# A minibinder for the C-terminal face of replication factor A protein 3

The binder covers a helix near the C-terminus of its target, together with the aromatic tail that follows and the edge of some neighbouring strands. The target is replication factor A protein 3 from Gymnopilus dilepis, and the binder is a helical protein of 79 residues. All structures and effects described here come from calculations on the interface, not from experiments.

Target sequence: MSQVQSLEKSTRVNASMLPLFKGKMVRLTGKVVQVDKENGVFIVEASDGGQVAVLDNKNVTVKDPIVEVIGKVIEDNCISMATCVNMGCDLDLKLVNDVVNLIHDPRFFGKIF

Starting binder: MFFDDDDDDISLLALLQEAELLFDAYYKRFGKTDQIKDHKKALRRLIKGKGNPSNRRVLALFSKKALKKMIKFFEKELQ

This is the structural model for those sequences.
């Protein structure tokens, strides 16, 4: 077996970018705006203001208002969550979005990032 | 024996400052557009921590590896 091991890389995205990453692992930072524990879903308002449905079939405890969701994009606005990182209550989501946009600038994405 | 949390934060900020300096030179030479200007402003906000104590936490969105690649990319472009 000599196949190079895949370097899986979850890239940081906002809501508007999700359609481009269908089937891929992403990291999305945002504010929890709704929780539906009975259906295992919560809604995150991403750094660009877009709403994203997060499927949480393990019912992990979301403790902070702001989280980073790491998971696979399964629909244009839906992530199947692998894990969730608590990010506090004060994170500057506008600055987060500016960084995400820098990462995805075509001059840099694929070359730096 | 050592633990590396404080060194990582300091090193990450130093790498970001170097990257921002090179980014500014790149902007002045190749990319005086509104989009590149907005990226430059974002890097400066990260470095300065202006207006929000949580801005330093956004720094962790960059890895040291990514910042080193950014520096190398801009050094090459500025040759």
């Amino acid at each position: 077996m000599s196949q190079v091991q895949s370097l899986e890389k979850s890239t940081r995205v906002n809501a508007s970018m999700l359609p481009l990453f269908k089937g891929k692992m992403v990291r999305l930072t945002g504010k929890v705006v709704q929780v539906d524990k009975e259906n295992g879903v919560f809604i995150v308002e991403a750094s660009d203001g877009g709403q994203v449905a997060v499927l949480d079939n393990k019912n992990v405890t979301v403790k902070d208002p702001i989280v980073e969701v790491i998971g696979k994009v399964i629909e244009d606005n839906c992530i199947s969550m692998a894990t969730c990182v608590n990010m506090g209550c004060d994170l500057d989501l506008k600055l987060v979005n500016d960084v995400v946009n820098l990462i995805h600038d075509p001059r840099f994405f694929g070359k730096i990032f | 024996m050592f633990f590396d949390d404080d060194d990582d934060d300091i090193s990450l900020l130093a790498l970001l400052q170097e990257a921002e300096l090179l980014f500014d030179a790149y902007y002045k030479r190749f990319g005086k557009t509104d989009q590149i200007k907005d990226h430059k402003k974002a890097l400066r906000r990260l470095i300065k921590g202006k207006g929000n104590p949580s801005n330093r936490r956004v720094l962790a969105l960059f890895s040291k590896k990514a910042l080193k690649k950014m520096i190398k990319f801009f050094e090459k472009e500025l040759q």

Substitutions are always in the binder. Each design is built on the current lead, initially the starting binder, and compared with it.

## The target's helix and tail

Problem: What does L46Y/A60P/F62Q/F73V do? Binder Leu46 rests on target Leu95, Ala60 grazes target Arg12, Phe62 covers target Val99 and Phe113, and Phe73 meets target Phe108, Lys111 and Ile112.

Solution: Predicted affinity is much lower, and no reliable pose emerges. Losing two aromatic rings and putting proline in a helix are both plausible causes.

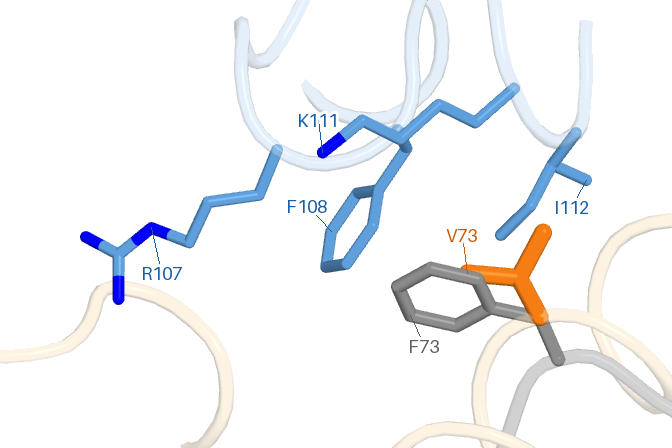
F73V, laid onto the earlier pose, near target Phe108, Lys111 and Ile112, with the old side chain gray, the new one orange and target residues blue. Dashes in these pictures mark polar contacts in a single prediction; only those that persist from model to model count as bonds in the text.

Problem: How does F23Y/A42L/S54D/V58L fare? Binder Phe23 touches target Phe108, and Ala42 target Asp98. Ser54 hydrogen-bonds to the backbone of target Asp90, while Val58 sits against target Leu91, Leu95 and Val96.

Solution: The design underperforms badly in silico, with no dependable placement. An aspartate beside target Asp90 may be repelled, though any of the four substitutions could contribute.

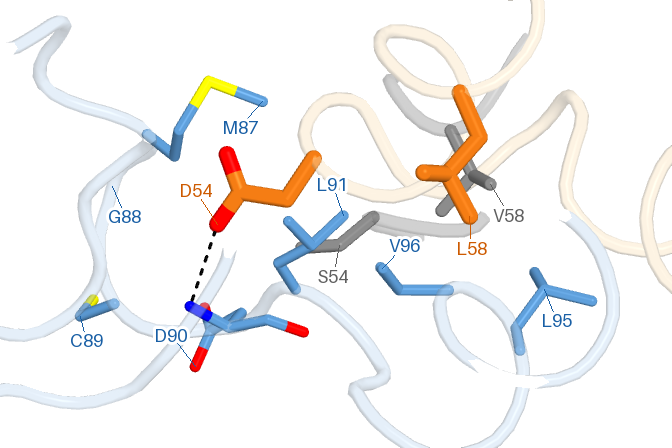
V58L and S54D near target Asp90, Leu91, Leu95 and Val96.

Problem: What happens with H39M alone? Binder His39 lies against target Leu102 and Asp105 and hydrogen-bonds to the latter.

Solution: This one substitution is predicted to impair binding severely, leaving the pose uncertain. Methionine cannot replace the hydrogen bond, which suggests that the site needs more than hydrophobic contact.

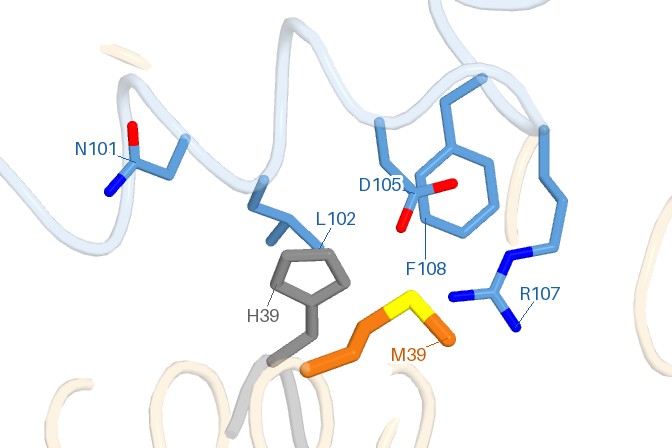
H39M near target Leu102 and Asp105.

Problem: What follows from A42S/A60M/L61I/K69D? Binder Ala42 touches target Asp98, and Ala60 brushes target Arg12. Leu61 contacts target Arg12, Val96 and Val99, and its backbone hydrogen-bonds to the arginine. Lys69 lies on target Ile112 and bonds to its backbone.

Solution: The modelled interface deteriorates sharply and no clear pose is found. Aspartate cannot donate lysine's hydrogen bond, and isoleucine may fit differently from leucine, but neither effect is isolated.

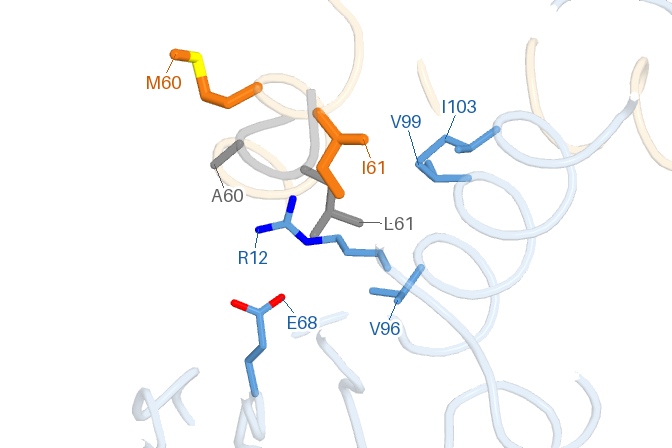
L61I and A60M near target Arg12, Val96 and Val99.

## The strand edge and the flanking contacts

Problem: What is the effect of L43F/N52R/R57I/V58W? Binder Leu43 touches target Leu102, and Asn52 has no stable partner. Arg57 bonds to the backbone of target Met87 and leans on target Leu91, while Val58 meets target Leu91, Leu95 and Val96.

Solution: Predicted affinity is lower. Binder Trp58 reaches target Arg12, Thr29 and Met87, and Arg52 bonds to the backbone of target Asp90. However, binder Ile57 makes no lasting contact and Leu61 loses target Val96 and Val99, perhaps displaced by the tryptophan.

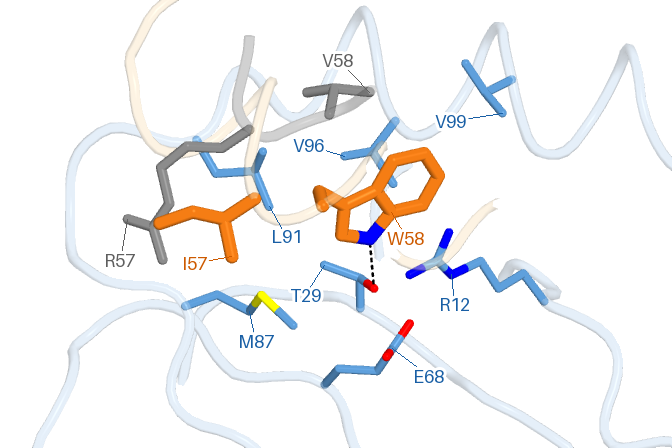
V58W and R57I near target Arg12, Thr29, Met87 and Val96.

Problem: How does the binder respond to R45Y/S54E/F73L/F74Y? Its Arg45 forms a salt bridge with target Asp92, Ser54 bonds to the backbone of target Asp90, and Phe73 and Phe74 both touch target Phe108.

Solution: The modelled interaction gets much weaker, without a trustworthy pose. Removing a positive charge and adding a negative one probably suits this acidic loop of the target poorly, and the altered rings may matter too.

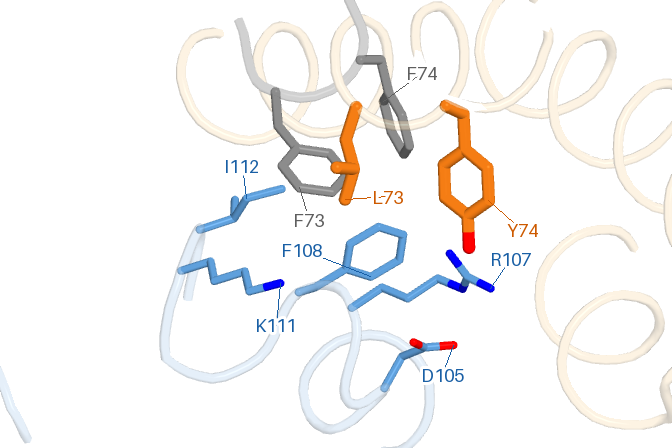
F73L and F74Y near target Phe108, Lys111 and Ile112.

Problem: What do two aromatic rings, H39F/A42Y, bring? Binder His39 hydrogen-bonds to target Asp105, and the small Ala42 faces target Asp98.

Solution: The pair is predicted to impair binding greatly, and the binder finds no definite position. Phenylalanine lacks histidine's polar nitrogens, and tyrosine may be too large for the alanine's space.

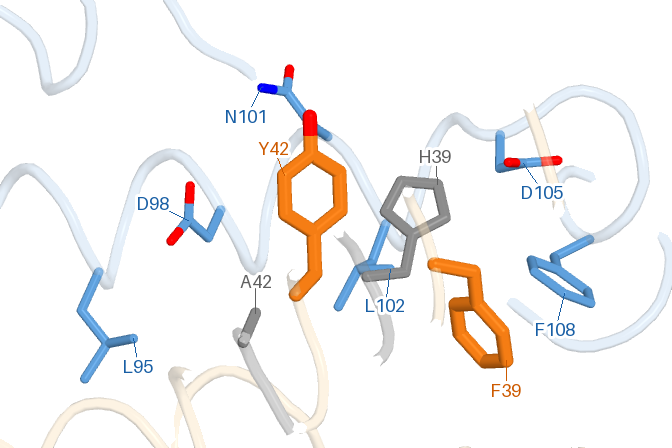
H39F and A42Y near target Asp98, Leu102 and Asp105.

Problem: What does L61F change? Binder Leu61 lies against target Arg12, Val96 and Val99, with a backbone hydrogen bond to the arginine.

Solution: It outperforms the current lead in silico and replaces it. Binder Phe61 keeps the same three partners without the hydrogen bond, so a flat ring probably fills this site more fully. Elsewhere, binder Phe23 gains target Leu102, while Val58 loses target Leu91 and Val96.

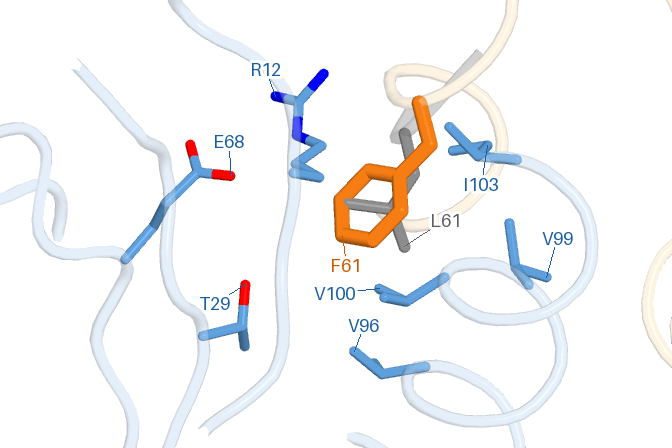
L61F near target Arg12, Val96, Val99 and Ile103.

## Around the target's Val99, Leu102 and Asp105

Problem: Where does H39L/F62Y lead? Binder His39 bonds to target Asp105, and Phe62 covers target Val99, Leu102 and Phe113.

Solution: Predicted affinity falls a long way. Binder Leu39 touches target Leu102 and Phe108 but loses Asp105, while Tyr62 trades target Leu102 for Ile103. The missing hydrogen bond is a likely cost, as is a hydroxyl in hydrophobic surroundings.

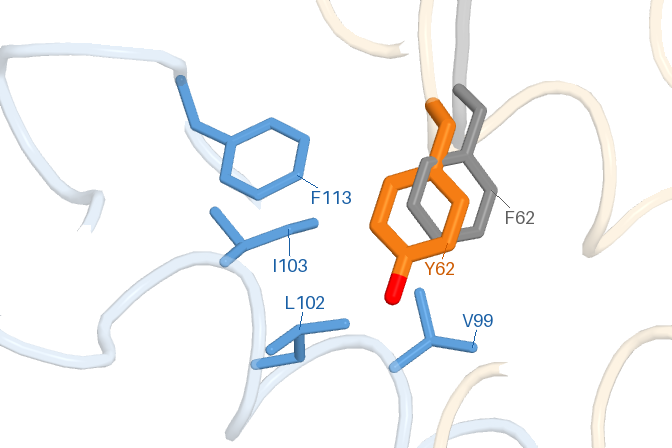
F62Y near target Val99, Leu102, Ile103 and Phe113.

Problem: What comes of L43V/L46T/N55Y/F61L? Binder Leu43 touches target Leu102, and Leu46 and Asn55 touch target Leu95. Asn55 also bonds to the backbone of target Asp92, and Phe61 meets target Arg12, Val96 and Val99.

Solution: The modelled interface deteriorates greatly, with no credible pose. Three hydrophobic side chains shrink together, including a reversal of L61F, which probably loosens the packing.

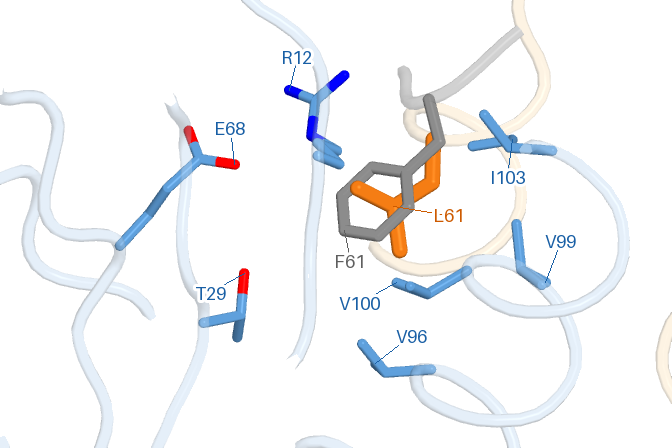
F61L near target Arg12, Val96 and Val99.

Problem: How does Q35E/L43V/N55S/F61W compare? Binder Gln35 skims target Asn101, Asp105 and Arg107, and Leu43 touches target Leu102. Asn55 contacts target Asp92 and Leu95, and Phe61 target Arg12, Val96 and Val99.

Solution: This design underperforms in silico. Binder Trp61 keeps all three partners, but Val43 and Ser55 hardly reach the target's leucines. The shorter side chains may explain the loss, so tryptophan cannot be judged separately.

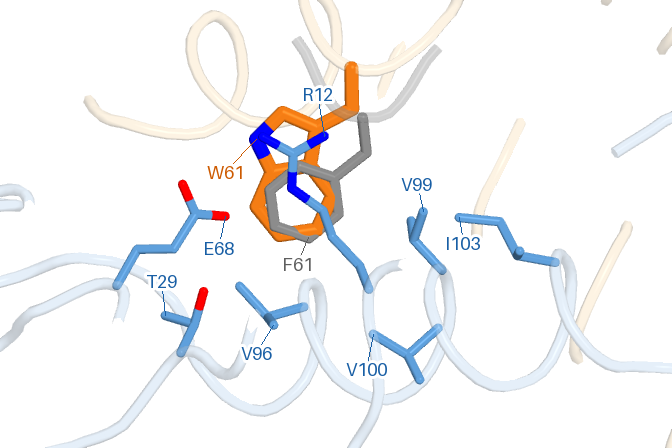
F61W near target Arg12, Val96 and Val99.

Problem: What is the result of F23Y/H39N? Binder Phe23 touches target Leu102 and Phe108, and His39 contacts target Leu102 and Asp105.

Solution: The modelled interaction gets weaker. Binder Asn39 preserves the hydrogen bond to target Asp105 but no longer packs against it, and Tyr23 loses target Leu102. The retained bond may be why the drop is milder than with nonpolar residues at position 39.

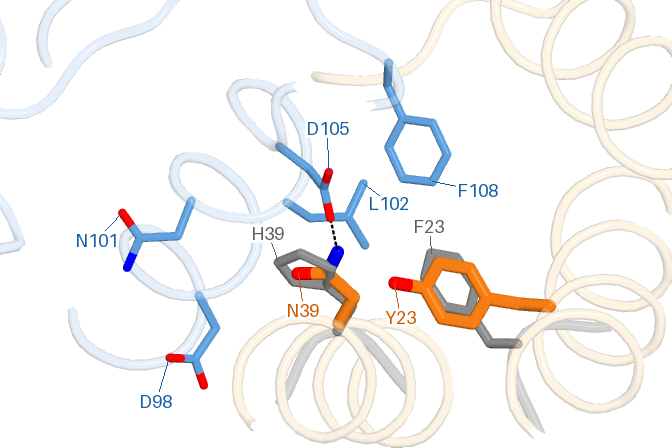
H39N and F23Y near target Leu102, Asp105 and Phe108.

Problem: What does H39R/M70Y do? Binder His39 bonds to target Asp105, and Met70 lies on target Phe108 and Ile112.

Solution: Predicted affinity is far lower. Binder Arg39 forms a salt bridge with target Asp105 and Tyr70 adds target Phe109, but binder Phe23 and Leu43 both lose target Leu102. The larger side chains may disturb nearby packing more than the salt bridge can repay.

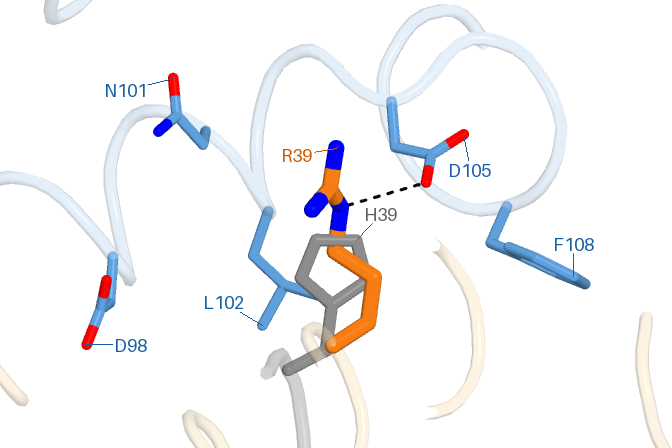
H39R near target Asp98, Leu102 and Asp105.

Problem: How does A42P/F62M/K69R/F73Y turn out? Binder Ala42 touches target Asp98, and Phe62 target Val99, Leu102 and Phe113. Lys69 rests on target Ile112, and Phe73 on target Arg107 and Phe108.

Solution: The set is predicted to impair binding heavily. Every position keeps its partners, so the contacts offer no explanation. Proline may strain the binder's second helix.

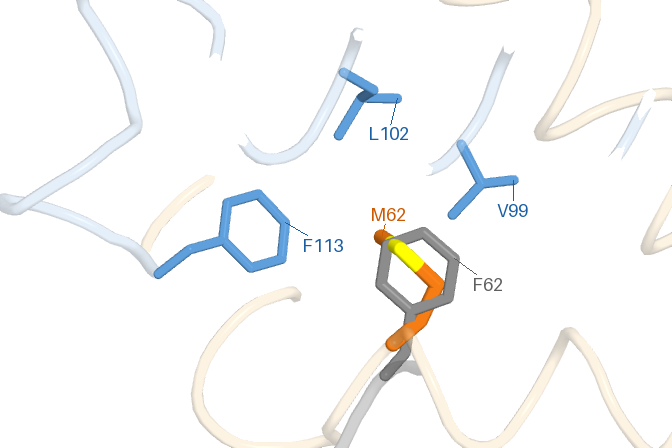
F62M near target Val99, Leu102 and Phe113.

## The rim and the binder's third and fourth helices

Problem: What effect has D38R/S63T? Neither binder Asp38 nor Ser63 contacts the target consistently.

Solution: The modelled interface improves, and this design becomes the current lead. Neither new residue makes steady contact, although binder Met70 gains target Phe113. The contacts leave the gain largely unexplained, though arginine might complement the target's nearby acids from a distance.

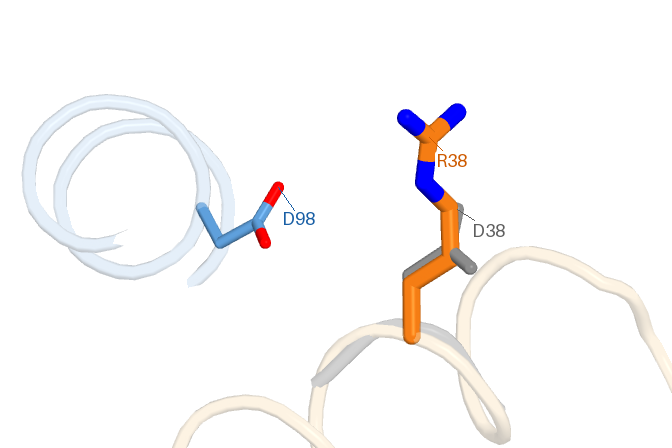
D38R near target Asp98.

Problem: What happens with R38Q/N55G/K69I/M70A? Binder Arg38 has no regular partner, Asn55 touches target Leu95, Lys69 rests on target Ile112, and Met70 covers target Ile112 and Phe113.

Solution: The design underperforms by a wide margin in silico, with its pose unresolved. Alanine probably leaves the target's tail poorly covered, and glycine may destabilize the binder's third helix.

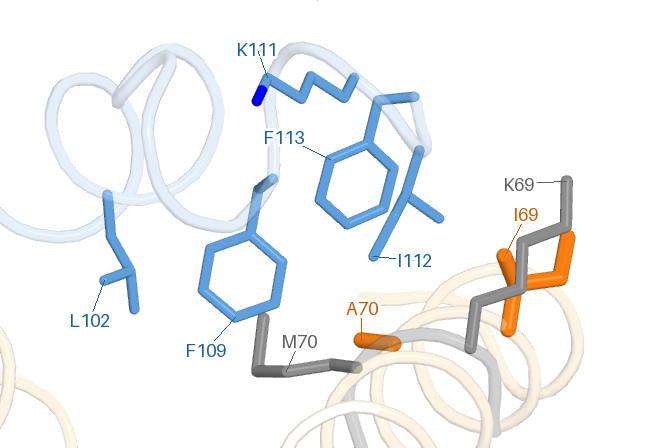
M70A and K69I near target Ile112 and Phe113.

Problem: What does the extra carbon of V58I do? In the current lead, binder Val58 touches only target Val99.

Solution: Predicted affinity is essentially unchanged, and valine stays. Binder Ile58 adds target Leu91, Leu95 and Val96, a reminder that more contacts need not mean a stronger modelled interaction.

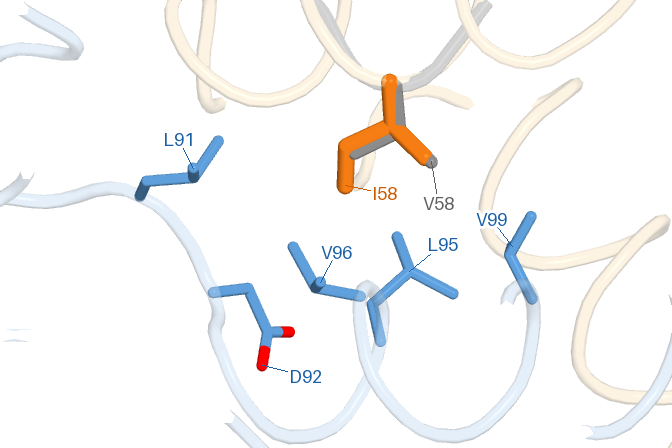
V58I near target Leu91, Leu95, Val96 and Val99.

Problem: How does I36V/R57Y/A66Q/M70F perform? Binder Ile36 touches target Arg107, Arg57 target Met87, Ala66 target Phe113, and Met70 target Ile112 and Phe113.

Solution: The modelled interaction gets stronger, and all four substitutions are kept. Binder Tyr57 hydrogen-bonds to target Thr29 and Glu68 while lying against target Met87, Leu91 and Val96. Binder Phe70 adds target Phe108, Gln66 keeps target Phe113, and Val36 only grazes target Arg107. The two new rings seem the likeliest contributors, but neither is tested alone.

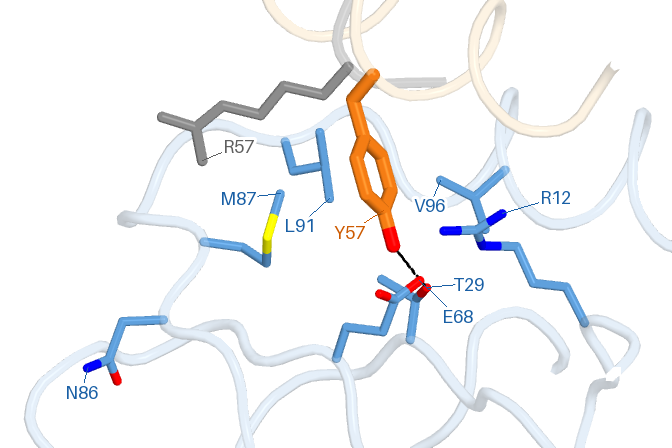
R57Y near target Thr29, Glu68, Met87, Leu91 and Val96.

## What this target wants from a binder

The best design combines I36V/D38R/R57Y/L61F/S63T/A66Q/M70F. It far outperforms the starting binder in silico, and its interface is predicted with confidence.

Final binder: MFFDDDDDDISLLALLQEAELLFDAYYKRFGKTDQVKRHKKALRRLIKGKGNPSNRYVLAFFTKKQLKKFIKFFEKELQ

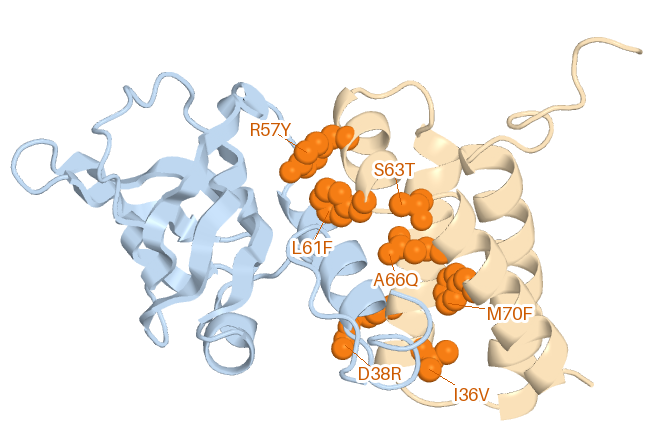
The final complex, with the target pale blue, the binder pale orange and side chains that differ from the start as orange spheres.

The predictions favor a hydrophobic centre rich in phenylalanine. Binder Phe61 and Phe62, with Val58 and Leu43 alongside, cover the target helix from Leu95 to Ile103. Of these, Phe61 has the support of a single substitution, and isoleucine does about as well as valine at position 58. Binder Phe70, Phe73 and Phe74 cover the target's tail at Phe108, Ile112 and Phe113.

At the edges, the predictions favor well-fitted polar groups. Binder His39 pairs with target Asp105, and every design that replaces it does worse, even when a hydrogen bond or salt bridge remains. Binder Tyr57 suits the mixed polar and hydrophobic strand edge. Binder Ser54 bonds to the backbone of target Asp92, and Arg45 forms a salt bridge with target Asp98, although it also lies near the like-charged target Lys94.

The predictions argue most directly against a nonpolar residue at binder position 39. On weaker evidence, from combined substitutions, they also discourage acids at position 54, bulk at 42, tryptophan at 58, proline or glycine within helices, smaller side chains at 43, 46 and 70, and replacement of the phenylalanines at 62 and 73.